# Tuning a nanobody against a heavy-metal-associated domain

A lysine sticks out from a helix just past a pair of cysteines in this target, a heavy-metal-associated domain-containing protein from a Chloroflexota bacterium. The site around it spans that helix and a neighbouring strand, mixing charged side chains with small hydrophobic ones.

Target sequence: MATEITLEVPAVHCDSCVKTITRTLQALPTVVIADADPLTKLVRLEFEESAVSIGDIREALDEVGFSAED

Starting nanobody: QVQLVESGGGSVQAGGSLRLSCAASGYISSFQGVGWFRQAPGKEREGVAALDLVFDTPYYADSVKGRFTVSLDNAKNTVYLQMNSLKPEDTALYYCAASVAYKREPLPPENYNYWGQGTQVTVSA

Structure prediction before any mutation:
């Protein structure tokens, strides 16, 4: 069963930011982006905890400059 | 500031074809999704076809799969809807729309921020 979370990514404010975040995260195993919105700064996604951790997701965002808050 | 203008609507016999165009005042590629919607009198607006501009993936309502094709021409900054094998039930006002957010389900109209004024398509038996 997939886990669904919503991350706040304050640095997202442009169209290319949304594309970068979405492409970066969906490249991870099992991760599917449900919603990424530059107006709210929220990214909602699903993943299988057996294949990828929240820590892996946060690290991927850090590497491209879009760190998530809690 | 973004304007979307539809064209190409008209009247056609069942079995015929039409090509709708949607011209944008800003760069269409800057949106996360663009799509075509339709509304018949007394019905809710429904998604017909859309393009996911993050992964370049088309989506279609079941009622139009195999008959309609959505495409983008970046050089002309225009989205097209090729409608083949038209049926009387395709009669509706057709709208172009664009979204600033990425949504995995791109057919719900509530996911879209900018809307055109619509172009009428009428399909006679």

All structures here were computed, as was every verdict on whether a mutation helped, hurt or left binding alone; nothing was measured. Numbering runs sequentially along each chain and follows no antibody scheme.

In the starting model, the binder's CDR1 (positions 29–32) gathered around that lysine, target K19, and nearby D15. CDR2 (54–55) lay against the helix at target T22, R23 and Q26, while CDR3 (100–104) followed the strand around target A34 and A36. Each round was built on and compared with the best design so far, called the reference.

## Round 1: V100F/Y102F

Binder V100 touched target L39, while binder Y102 rested against target T22 and I33 and shared a backbone hydrogen bond with A36. With phenylalanine at both positions, predicted binding was much weaker. The variant could not be placed reliably on the target. Crowding at 100 or the missing hydroxyl at 102 could have been responsible.

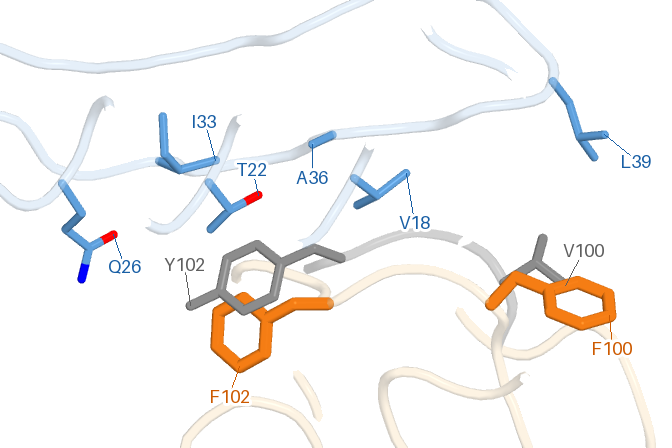
V100F and Y102F laid onto the reference pose near target T22, I33, A36 and L39, with old side chains gray, new ones orange and target residues blue. In every panel, a dashed line is a polar contact in that particular model; the text counts only contacts that most of the models share.

## Round 2: S30D/Q32A/V100S

Binder S30 sat against target D15, and V100 against L39. Binder Q32 touched target V18 and hydrogen-bonded to K19 and the D15 backbone. Predicted binding weakened. All the new side chains only grazed the target, and alanine at 32 was probably too short to cover the helix as glutamine had.

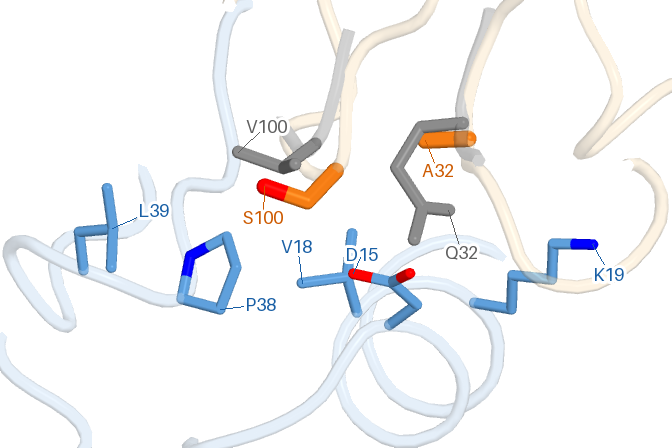
Q32A and V100S beside target D15, V18, K19, P38 and L39.

## Round 3: F55N/Y102D

Binder F55 spread across target T22, R23 and Q26, and Y102 met T22 and I33. Swapping both rings for small polar groups made predicted binding far weaker. No dependable binding mode emerged, plausibly because so much nonpolar contact was removed around target T22.

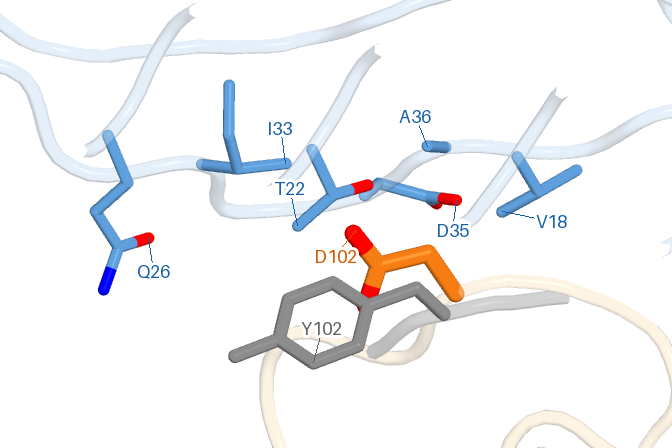
Y102D overlaid on the reference pose among target T22, I33, D35 and A36.

## Round 4: F31Y/Y102F

Binder F31 hydrogen-bonded to target K19 through its backbone, while Y102 lay between T22 and I33. Moving a hydroxyl from one ring to the other gave weaker predicted binding. Both residues kept their contacts, and binder V100 gained one with target P38, so the contacts do not explain the loss. Since Y102F held its pose here, the failure in round 1 probably involved V100F.

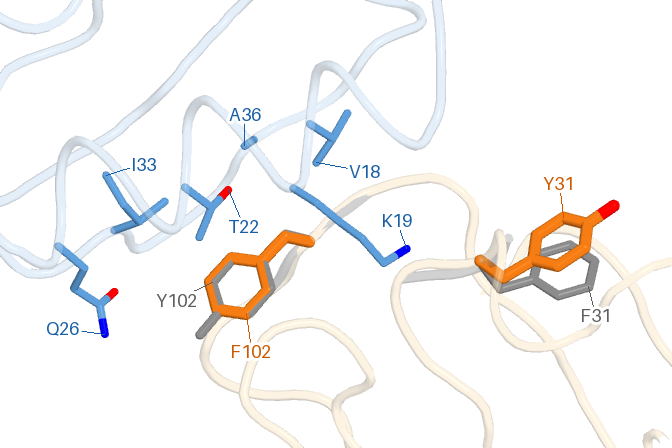
F31Y and Y102F with target K19, T22, I33 and A36.

## Round 5: F55L/Y102T/K103F

Binder F55 and Y102 flanked target T22, and binder K103 formed a salt bridge with target D35. Predicted binding fell sharply, and the model settled on no trustworthy arrangement. Two large rings had shrunk and a charge pair had vanished, so the blame could not be divided.

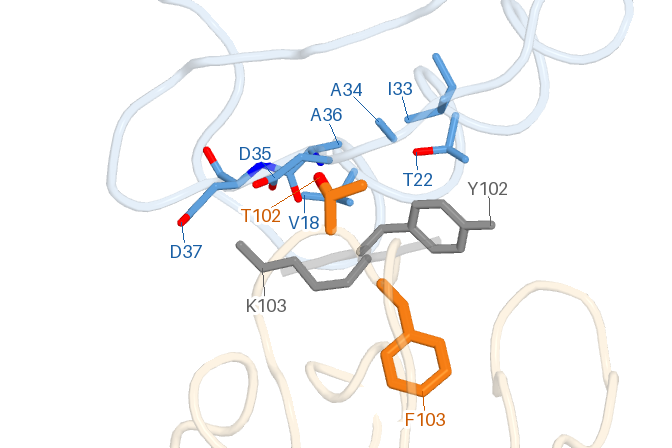
Y102T and K103F superimposed on the reference pose near target T22, I33 and D35.

## Round 6: S29Q/F31D/A101Y

The backbones of binder S29 and F31 hydrogen-bonded to target K19, and binder A101 nestled against D37. The result was much weaker predicted binding, with the nanobody's position left uncertain. An aspartate near K19 might look attractive, but F31 may have helped shape CDR1, and tyrosine may not have fitted in alanine's space.

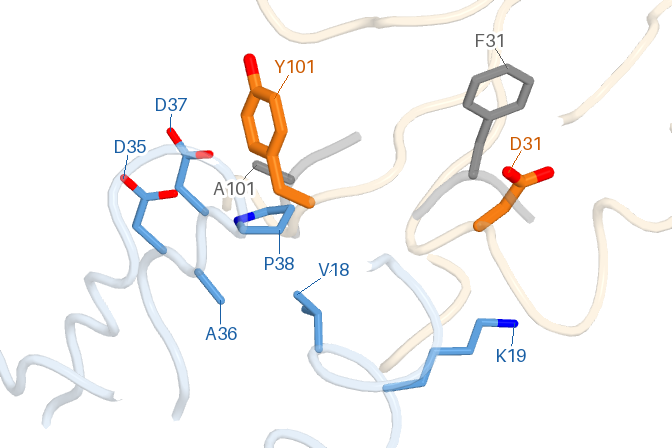
F31D and A101Y near target K19, D35, D37 and P38.

## Round 7: F55S/K103G

Binder F55 covered the target helix around R23, while K103 paired with D35 on the strand. Trimming both left predicted binding far weaker, with no credible docking. Each half of the site presumably lost contact, and glycine may also have loosened CDR3.

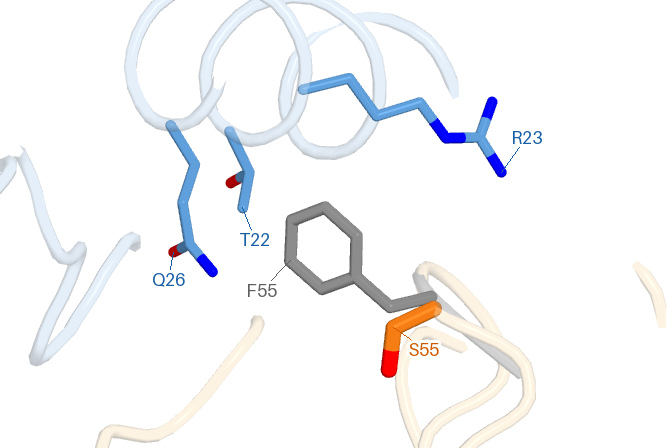
F55S placed on the reference pose against target T22, R23 and Q26.

## Round 8: F31I/Y102R

Binder F31 offered its backbone to target K19, and Y102 leaned on T22 and I33. Predicted binding dropped steeply, and the complex could not be modelled with confidence. Arginine's charged tip seems a poor match for that partly nonpolar spot, though a β-branched isoleucine could also have disturbed CDR1.

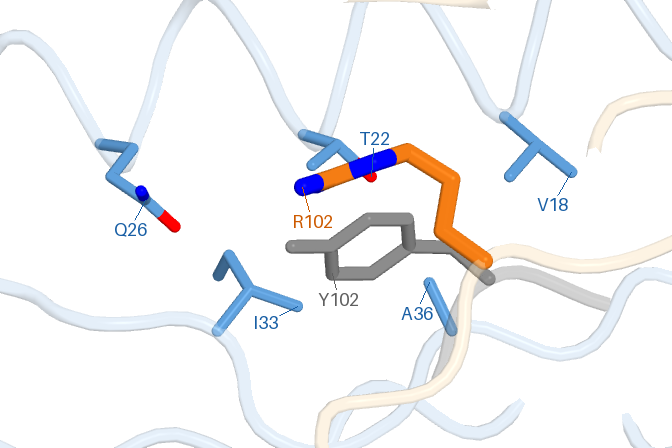
Y102R laid over the reference pose, with target V18, T22, I33 and A36.

## Round 9: S30D/K103Y

Binder S30 touched target D15, and K103 made its salt bridge to D35. Predicted binding became stronger, and this variant took over as the reference.

Binder Y103 still lay against target D35, but without a salt bridge, and binder R104 lost its own bridge to target E46. Binder D30 sat against target D15, bringing two negative charges together. These contacts offer no clear explanation for the gain, and neither mutation was tested alone.

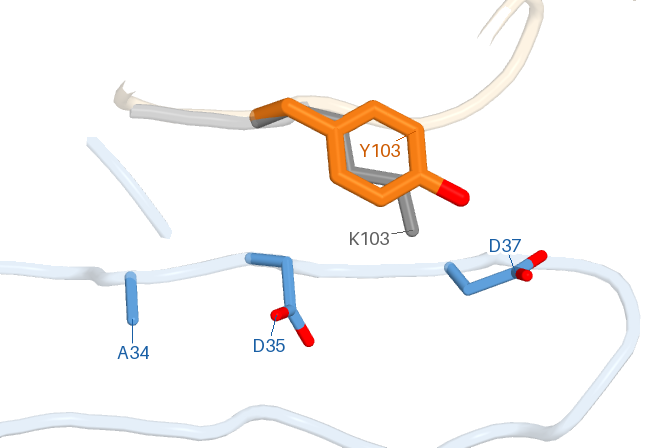
K103Y alongside target A34, D35 and D37.

## Round 10: Y103K/P108R

Binder Y103 rested on target D35, whereas P108 had no lasting contact with the target. Predicted binding came out weaker. The salt bridges to target D35 and E46 returned, although binder R104 now sat near the like-charged target R44. R108 stayed off the interface, so any harm from replacing that proline was probably indirect, perhaps through loop shape.

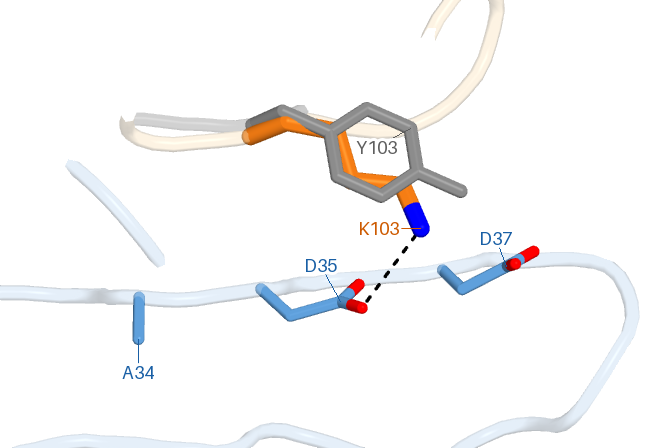
Y103K facing target A34, D35 and D37.

## Round 11: S29H/Y103F

Binder S29 hydrogen-bonded to target K19 through its backbone, and Y103 touched D35. This pair was predicted to bind much more weakly, and its placement was unreliable. Histidine may have crowded CDR1, while phenylalanine had no polar group to offer the aspartate.

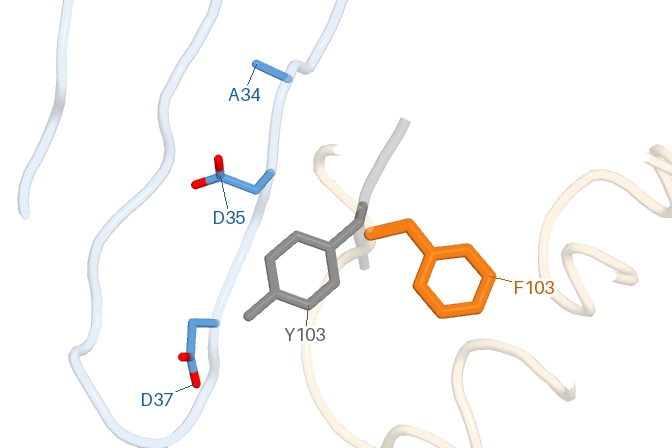
Y103F overlaid on the reference pose by target A34, D35 and D37.

## Round 12: F55K/Y102V/R104I

Binder F55 lay across target R23 and its neighbours, and Y102 met T22 and I33. Binder R104 touched target V32 and A34, pairing its backbone with the latter. Predicted binding was far weaker, and no convincing complex formed. Besides the loss of both rings, lysine at 55 may have been repelled by target R23.

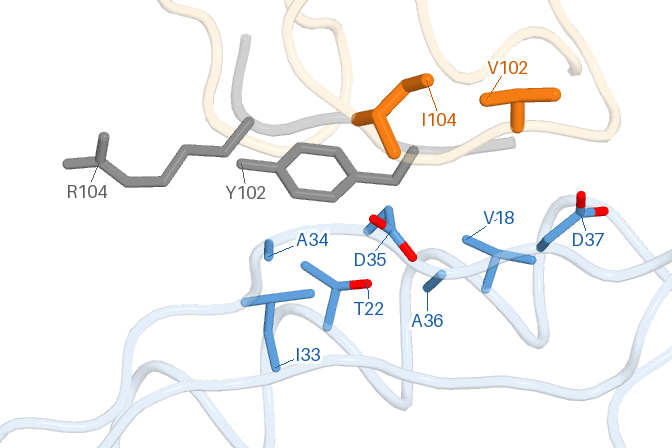
Y102V and R104I set onto the reference pose near target T22, I33, A34 and A36.

## Round 13: Y103K/R104I

Binder Y103 sat on target D35, and R104 reached across V32 and A34. The mutations weakened predicted binding. K103 regained its salt bridge and I104 kept the backbone bond and contact with target A34, but the contact with V32 was gone. Arginine's length may matter here, though position 103 changed too.

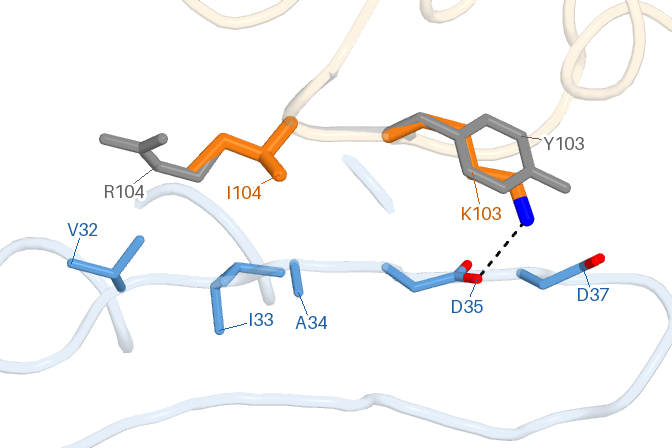
Y103K and R104I along target V32, A34 and D35.

## Round 14: D30L/V54Y/F55Y

Binder D30 adjoined target D15. Binder V54 fitted against target K19, T22 and R23, with a backbone hydrogen bond to R23, and F55 lay beside it. A large drop in predicted binding followed, with no well-defined pose. Tyrosine at 54 may have been too bulky so close to the helix, and removing the like charge at 30 did not rescue the design.

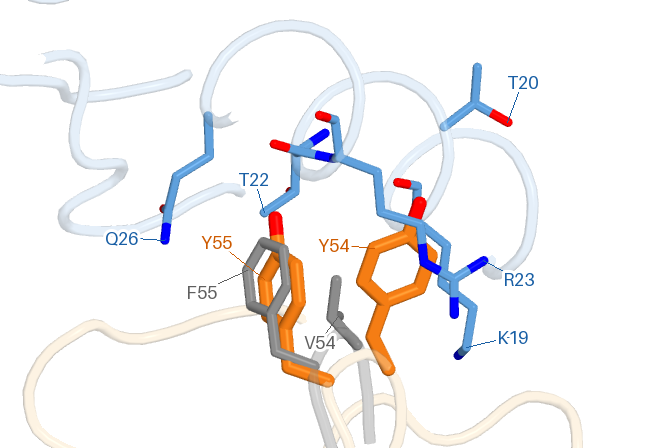
V54Y and F55Y superimposed on the reference pose at target K19, T22, R23 and Q26.

## Round 15: Q32M/Y103K/P106K

Binder Q32 touched target V18 and hydrogen-bonded to K19 and the D15 backbone. Binder Y103 lay on target D35, and P106 made no consistent contact. Predicted binding grew stronger, making this the new reference, with D30 carried along.

Binder M32 settled against target D15, V18 and K19. The salt bridges from binder K103 to D35 and R104 to E46 were restored, F31 lost its backbone bond to K19, and K106 stayed clear of the target. Methionine's flexible, nonpolar chain plausibly suited V18 and the hydrocarbon stem of K19. Y103K had also appeared in two losing rounds, which makes Q32M an appealing explanation, but it was never isolated.

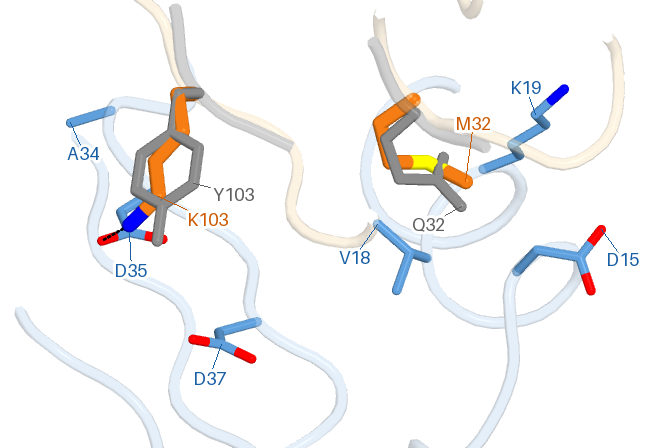
Q32M and Y103K with target D15, V18, K19 and D35.

## Round 16: D30Y/F31P

Binder D30 sat against target D15, while F31 now only brushed K19. Predicted binding weakened greatly. Y30 touched target C14 instead, and P31 made no stable contact. Binder S29 and M32 lost their hold on target K19, and V54 shifted from T22 toward K19. New contacts from M32 to target P38 and Y102 to V18 did not compensate. Proline may have reshaped CDR1 and moved the whole binder.

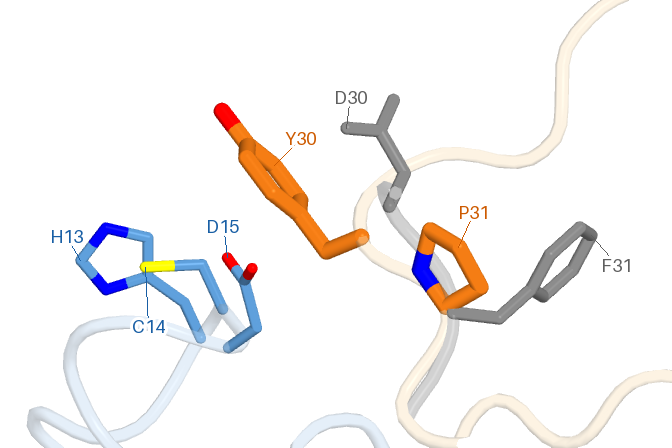
D30Y and F31P near target H13, C14 and D15, with the old binder laid onto the new pose.

## Round 17: D30Y/V100F/K103D

Binder D30 touched target D15, V100 skimmed V18 and P38, and K103 bridged to D35. The variant's predicted binding was much weaker. Y30 stayed against target D15 and F100 made only glancing contact, while D103 put a negative charge beside target D35. Turning an attraction into a repulsion is the most obvious suspect, though not the only one.

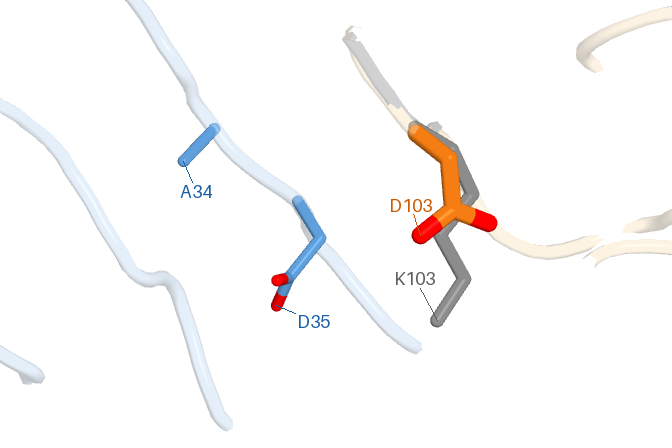
K103D next to target A34 and D35.

## The best design

The round 15 variant finished on top, with a confidently modelled interface and much stronger predicted binding than the start. It carried S30D/Q32M/P106K, position 103 having returned to lysine.

Final nanobody: QVQLVESGGGSVQAGGSLRLSCAASGYISDFMGVGWFRQAPGKEREGVAALDLVFDTPYYADSVKGRFTVSLDNAKNTVYLQMNSLKPEDTALYYCAASVAYKREKLPPENYNYWGQGTQVTVSA

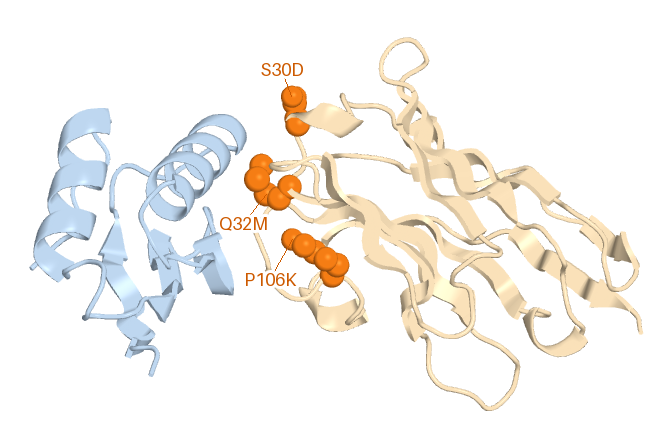
The final complex, with the target pale blue, the binder pale orange and side chains that differ from the start as orange spheres.

## What this target wants

Mutations always came in groups, so these preferences are inferences. Along the target strand, the predictions favor backbone pairing from binder 102 and 104 to target A36 and A34. They favor tyrosine at 102 against target T22 and I33, and a long arginine at 104 that reaches V32 and E46. Opposite target D35, both lysine and tyrosine at 103 featured in improved designs, so a salt bridge appears optional.

On the helix, the predictions favor compact valine at binder 54 and phenylalanine at 55 over target T22 and R23. Around target K19, they favor serine at 29 with its backbone hydrogen bond, phenylalanine at 31, and a long side chain such as methionine at 32. Aspartate at 30 was compatible with stronger predicted binding despite its neighbour, target D15.

The changes to avoid are those that accompanied large predicted losses: replacing F55, losing the ring at 102, adding bulk at 54, 100 or 101, putting proline at 31, and facing target D35 with another acid.